# Nanobody edits against arsenate reductase

The target was arsenate reductase from Bacillota.

Target sequence: MLKVYCYKKCSTCKKAIKWLDNHSIDYKYYEITEERPQEDLFKLWLQDTEKKATYFFNTSGNLYRTMNLKDKLKELSIEEKAKLLADNGMLIKRPLVIKDDGSVLCGFKEEKYKEFL

Starting nanobody, numbered sequentially like the target: QVQLQESGGGSVQAGGSLRLSCVASGSSGILEYMDWYRQAPGKQRELVAGIDKFGGTLYGDFVKGRFTISRDNAKNTVYLQMDSLKPEDTAVYYCAALEKIDEDEPIDYWGHGTQVTVSS

Computed backbone of the complex, before any changes:
């Protein structure tokens, strides 16, 4: 069963949830400001060389901007990036989906979501 | 490529005012936001103010109501009105923007900066 981390007021999240419901996909919903993937999961995902670190970050968000992660992100270790994401739900790019195999998908792309059919 | 041109910097006495402008050109995508950052000598850059594509504003804690960001969409320009300036506001002020061409490829841009000097 998919685990879906979302922010209640996020329009991209609303589109993703509507798509999952319309296709009768089973998932468990988590409110990202209340519950987040643990730091060790982010560390594991960040070690994947296929994805840039910004893949996991809400680069359009207020917290990303106030912390000036534009400058700072590339200077942070994987451990420091993982801690930021685990501690600050508003930094996480959403939707964040954890698949049954433990792999992660950030953002909503219908073409990627079709793998759940 | 987005190009950001700052103007309006200069010298002013403490308690004075300045208005900074940043003009964006060359965008092929949506500018998610345009922000002002500042960097004093020996310090890291810090957010001063920002305005997003929906008009939402954001201020650094040190601003305490002294600065106001605004946007003129017809001119693709953001303004920073800086009132009640303090010597601590002395810094190079940078315009910054985020362009999204698609969800996977956000692009950061920085202007060259404009000097603001506040003398006591």
């Amino acid at each position: 069963m998919l685990k879906v981390y979302c922010y209640k007021k996020c329009s991209t999240c609303k589109k993703a949830i509507k798509w999952l419901d319309n296709h009768s996909i089973d998932y468990k919903y988590y409110e990202i400001t209340e519950e987040r993937p643990q730091e060790d999961l982010f560390k594991l995902w960040l070690q994947d060389t296929e994805k840039k670190a910004t893949y996991f970050f809400n680069t359009s968000g207020n917290l990303y901007r106030t912390m000036n992660l534009k400058d700072k992100l590339k200077e942070l270790s994987i451990e420091e990036k993982a801690k930021l994401l685990a501690d600050n739900g508003m930094l996480i790019k959403r939707p964040l989906v954890i698949k049954d195999d433990g792999s992660v998908l950030c953002g909503f792309k219908e073409e990627k979501y079709k793998e759940f059919l | 490529q987005v190009q950001l041109q700052e103007s309006g910097g200069g010298s002013v006495q403490a308690g004075g005012s300045l208005r900074l402008s940043c003009v964006a050109s060359g965008s092929s995508g949506i500018l998610e936001y345009m922000d002002w950052y500042r960097q004093a000598p020996g310090k890291q850059r810090e957010l001063v103010a920002g305005i997003d594509k929906f008009g939402g504003t954001l201020y650094g804690d040190f601003v305490k109501g002294r600065f106001t960001i605004s946007r003129d969409n017809a001119k693709n320009t953001v303004y920073l009105q800086m009132d009640s300036l303090k010597p601590e506001d002395t810094a190079v002020y940078y315009c910054a923007a985020l362009e999204k061409i698609d969800e996977d490829e956000p692009i950061d841009y920085w202007g060259h900066g404009t000097q603001v000097t506040v003398s006591s």

All structures and binding effects described here came from computation rather than experiment.

## Y33S, L98F and D108L

The candidate with Y33S, L98F and D108L was a much poorer predicted binder than the starting design, and could not be placed reliably on the target. In CDR1, Y33 had hydrogen-bonded to the backbone of target T59 and packed against S60, R65 and K70. In CDR3, L98 had rested on target T59 and S60, while D108 formed a salt bridge with K70. Leucine cannot supply that charge, but the three effects were inseparable.

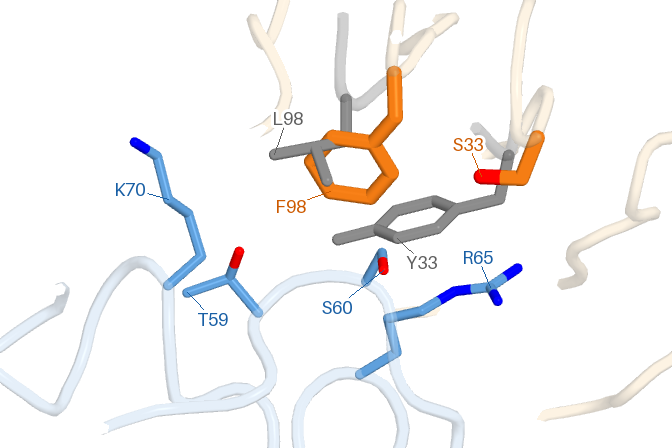
Y33S and L98F near target T59, S60, R65 and K70, with old side chains gray, new ones orange and target residues blue. In every panel, a dashed line is a polar contact in that particular model; only those that persist from model to model count as bonds in the text.

## Y33N, L98V and D108N

Combining Y33N, L98V and D108N also gave a much poorer predicted binder, with no dependable pose. Two side chains shrank, and N108 kept roughly the shape of aspartate without its charge. Both candidates so far had removed a partner for target K70, a possible shared cause.

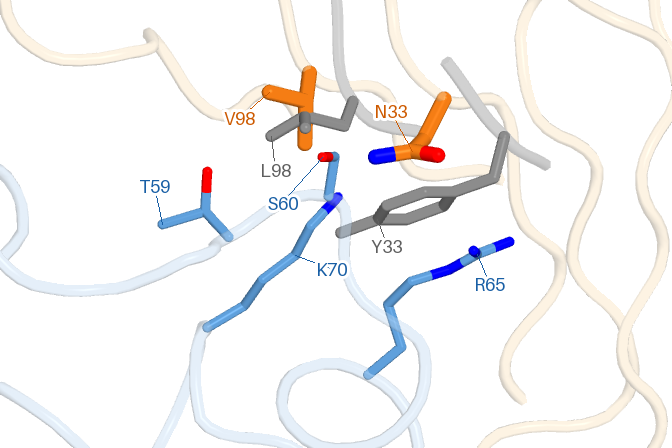
Y33N and L98V beside target T59, S60, R65 and K70.

## S28I, L58I and D108Y

With S28I, L58I and D108Y, the nanobody was a far poorer predicted binder whose position was uncertain. S28 in CDR1 had made no persistent contact, whereas L58 in CDR2 had packed against the target's helical N62, R65 and T66. The acid at binder position 108 was again missing, although any of the edits could have contributed.

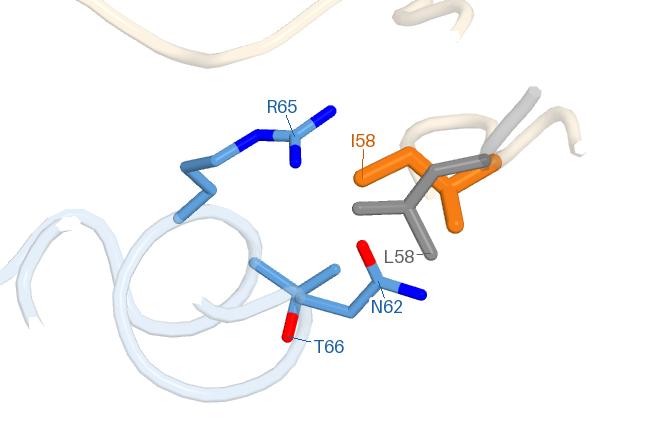
L58I with target N62, R65 and T66.

## G50F

G50F alone produced a much poorer predicted binder. This CDR2 glycine had only grazed target R65, and the candidate had no reliable pose. A phenyl ring may have crowded the arginine or its binder partners.

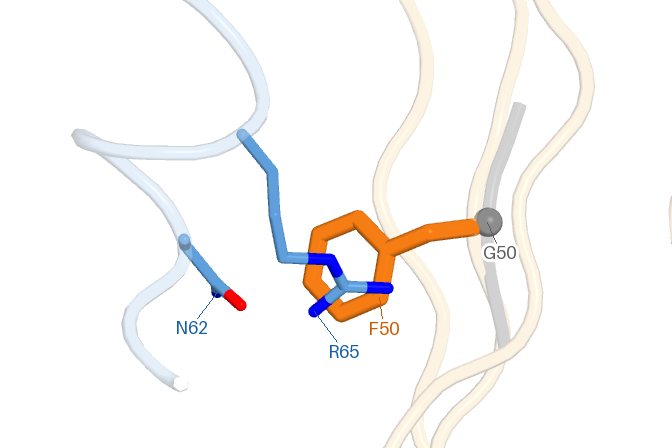
G50F near target N62 and R65, overlaid on the earlier design's pose.

## Y33T

The Y33T candidate was a better predicted binder and became the running best. Threonine kept the packing against target S60 and R65 but gave up the T59 hydrogen bond and the K70 contact. Framework Y37 now packed against target K70 instead. The aromatic ring was therefore dispensable, and a compact, branched side chain may have let the surfaces settle together more closely.

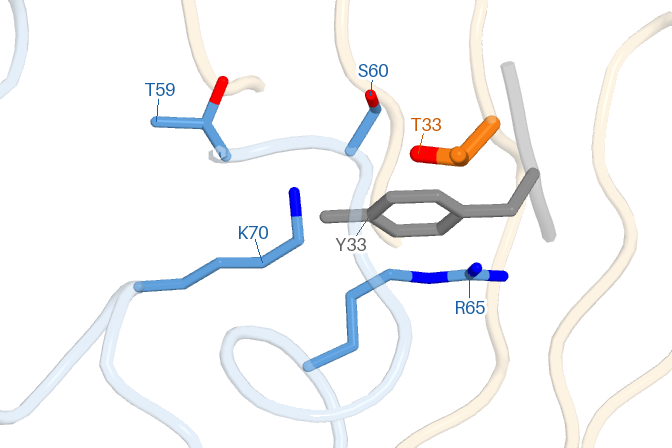
Y33T among target T59, S60, R65 and K70.

## L98D, D102E and E103Y

Adding L98D, D102E and E103Y made a much poorer predicted binder than the running best, without a trustworthy pose. In CDR3, D102 had formed a salt bridge with target K109, and E103 had held K93 through a salt bridge and a backbone hydrogen bond. The edits lengthened one acid, removed the other and put a charge where L98 had met target T59 and S60.

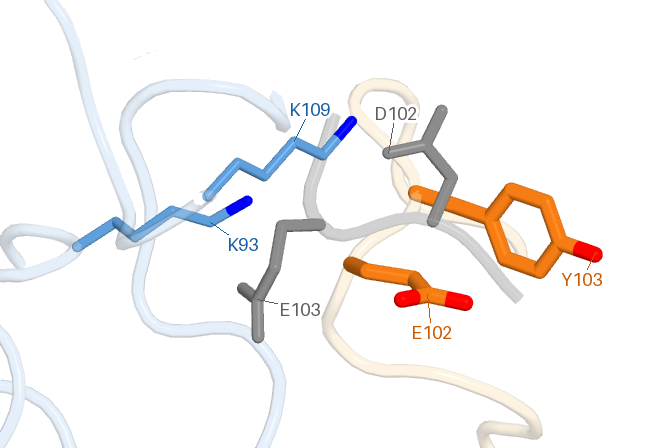
E103Y and D102E near target K93 and K109, overlaid on the earlier design's pose.

## G50A

G50A yielded a far poorer predicted binder that could not be positioned with confidence. Even a methyl group was unfavorable at this point of light contact with target R65. Together with G50F, this suggested that the site lacked room for a side chain or needed glycine's backbone freedom.

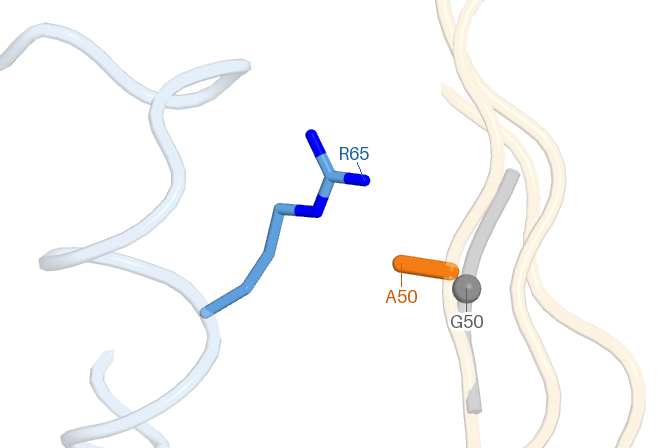
G50A next to target R65.

## A96Y

The CDR3 edit A96Y resulted in a much poorer predicted binder. Tyrosine packed against target K70, which alanine had only brushed, but the framework contacts shifted. Binder Y37 lost its hydrogen bond to the R65 backbone and its packing on N68. The backbone hydrogen bond to target N68 passed from binder R45 to L47, which also met R65. The added bulk may have displaced the framework.

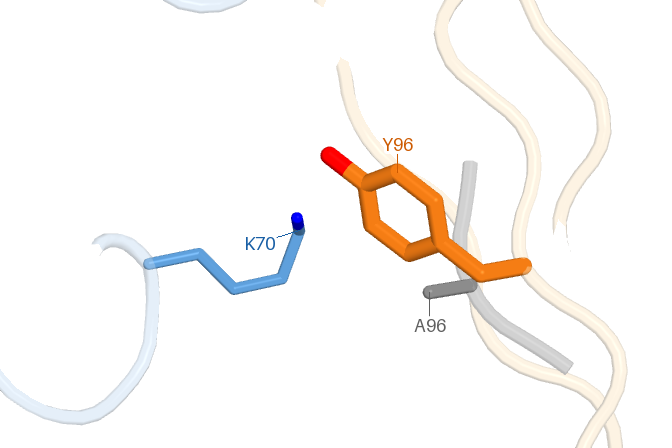
A96Y against target K70.

## D102Y

With D102Y, the candidate was a poorer predicted binder. The salt bridge to target K109 disappeared, and tyrosine found no lasting contact in its place. The framework contacts also rearranged as they had with A96Y. The acid probably helped anchor CDR3 to the target's basic loop.

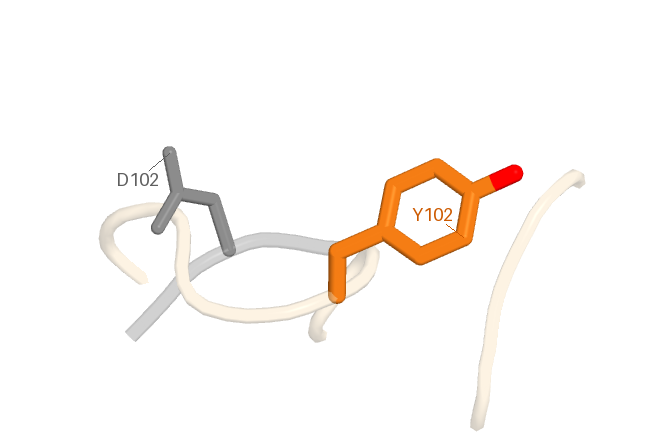
D102Y, with the old binder overlaid on the new pose and no target residue close enough to draw.

## D35E

A much poorer predicted binder came from D35E in CDR1, and no reliable pose emerged. D35 had formed a salt bridge with target R65. Glutamate preserved the charge while adding a methylene group, so this pairing apparently depended on reach as well as charge.

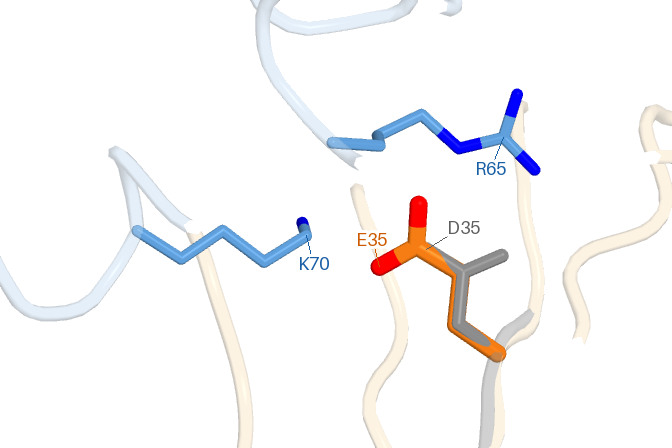
D35E near target R65 and K70, overlaid on the earlier design's pose.

## G50Y, L58G and E103D

Together, G50Y, L58G and E103D gave a far poorer predicted binder with an unresolved placement. They added bulk beside target R65, removed the leucine that covered N62, R65 and T66, and shortened the acid paired with K93. The earlier single edits of binder G50 suggested that G50Y might have sufficed to cause this.

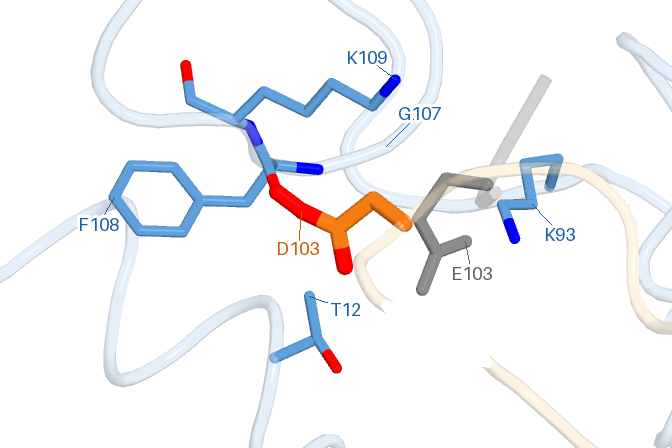
E103D with target T12, K93, G107, F108 and K109.

## D108Y

On its own, D108Y made the running best a poorer predicted binder. Tyrosine still packed against target K70 but could not form the salt bridge. Binder Y37 gained a hydrogen bond to K70 while losing its contacts with the R65 backbone and N68. This isolated edit supported a preference for negative charge at binder position 108.

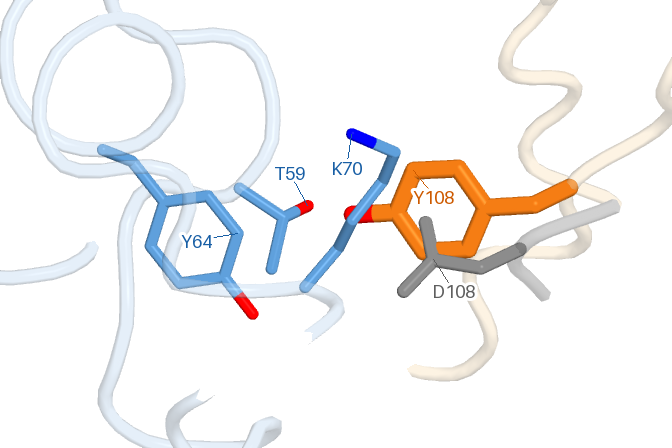
D108Y near target T59, Y64 and K70.

## P106L

P106L in CDR3 led to a much poorer predicted binder. Proline had lightly touched target T54 and T59, and leucine made similarly faint contact with T59 and K93. Binder E103 gained packing against target F108, but L58 lost R65, and Y37 lost both R65 and N68. Proline's rigidity may have held the loop in a shape compatible with those contacts.

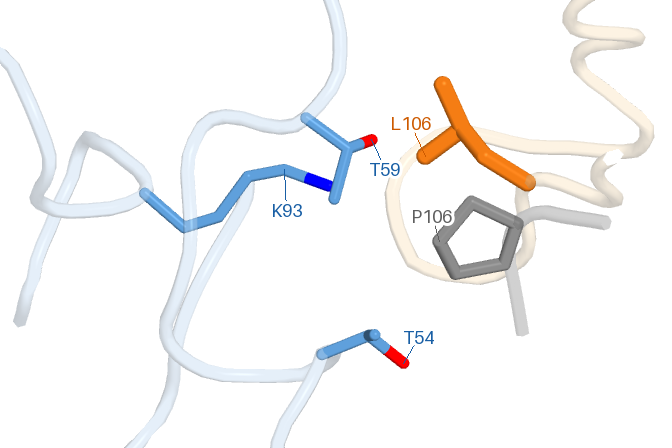
P106L beside target T54, T59 and K93.

## E32Q, F54D and E105Y

The combination of E32Q, F54D and E105Y was a better predicted binder and replaced the running best, retaining Y33T. None of the original residues had contacted the target consistently. Y105 in CDR3 now packed against target K52 and Y55 and hydrogen-bonded to the K52 backbone, while binder D104 gained a backbone hydrogen bond to K93. Q32 in CDR1 just reached target S60, and D54 in CDR2 made no stable contact. Tyrosine's ring and hydroxyl offered the most visible explanation, although the edit was never tested alone.

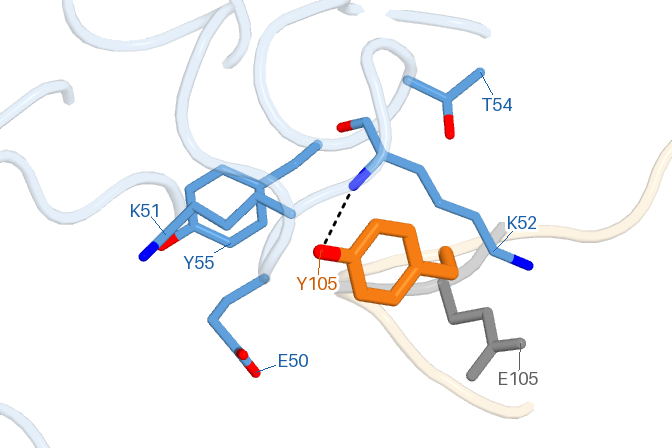
E105Y with target E50, K51, K52, T54 and Y55.

## A97L, L98S and K100R

Introducing A97L, L98S and K100R into CDR3 gave a much poorer predicted binder, lacking a credible pose. In the running best, A97 had skimmed target K70, L98 had packed against S60, and K100 had been in marginal contact with S60. Serine may have been too short to replace leucine, but these contacts did not identify the cause.

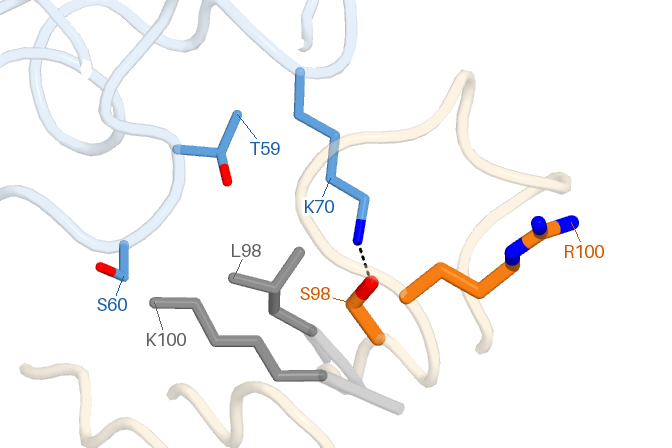
L98S and K100R near target T59, S60 and K70.

## A97W, L98Q and I107E

A97W, L98Q and I107E together produced a better predicted binder, and all three were carried into the running best. Q98 kept the packing against target S60 and added a hydrogen bond to T59, plausibly because its long, polar side chain suited this hydroxyl-bearing loop. Neither W97 nor E107 made sustained target contact. Binder D35 gained a salt bridge with K70 as Y37 lost its packing there, and E103 gained packing against target K109. The improvement could not be assigned to one edit.

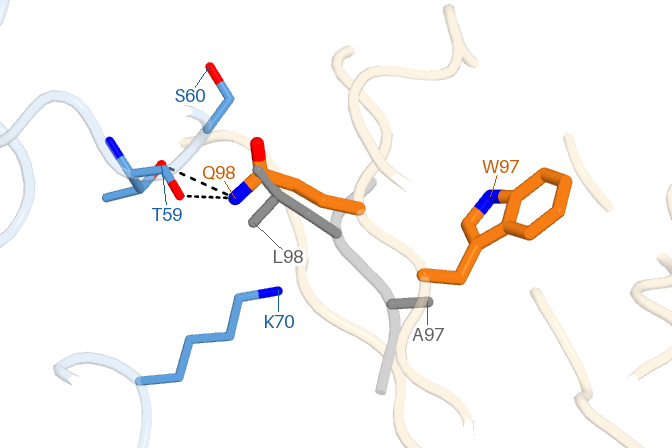
L98Q and A97W near target T59, S60 and K70.

## L58I

The L58I candidate was about as good a predicted binder as the running best, which kept leucine. Isoleucine packed against the same target residues, N62, R65 and T66, suggesting that either aliphatic shape fitted. Binder L47 took over the N68 backbone hydrogen bond from R45, R45 gained packing against D71, and Y37 lost its packing against N68.

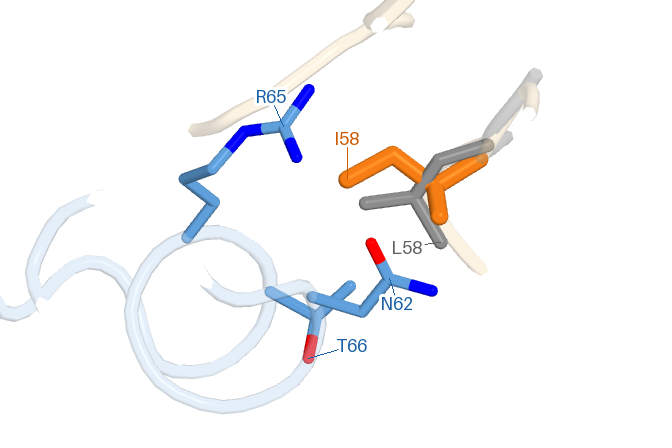
L58I against target N62, R65 and T66.

## The final design

The overall best carried E32Q, Y33T, F54D, A97W, L98Q, E105Y and I107E. It was a much better predicted binder than the starting design, with a confidently modelled interface.

Final sequence: QVQLQESGGGSVQAGGSLRLSCVASGSSGILQTMDWYRQAPGKQRELVAGIDKDGGTLYGDFVKGRFTISRDNAKNTVYLQMDSLKPEDTAVYYCAWQEKIDEDYPEDYWGHGTQVTVSS

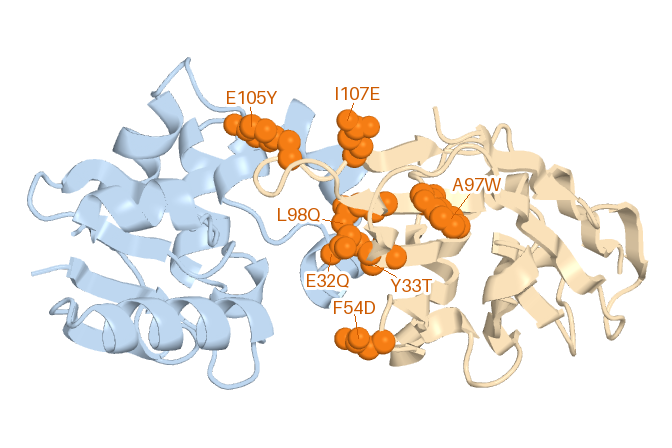
The final complex, with the target pale blue, the binder pale orange and side chains differing from the start shown as orange spheres.

## What the predictions favored

The predictions favored acids facing the target's basic residues: binder D35 for R65 and K70, D108 for K70, and D102 and D104 for K109. Around target R65, they favored a compact threonine at binder position 33, glycine at 50, and leucine or isoleucine at 58. The framework also carried the interface, with Y37 on target R65 and N68, R45 on N68 and D71, L47 on R65 and T66, and W110 on K70.

In CDR3, the best design placed glutamine at 98 against target T59 and S60, and tyrosine at 105 against K52 and Y55, although both arrived alongside other edits.

The predictions disfavored a side chain at binder position 50, a longer acid at 35, a bulky ring at 96, leucine in place of P106, and loss of charge at 102 or 108. Every poorer candidate with an interpretable pose had lost the hydrogen bond from binder Y37 to the target R65 backbone, so new contacts gained at its expense appeared to be a poor trade.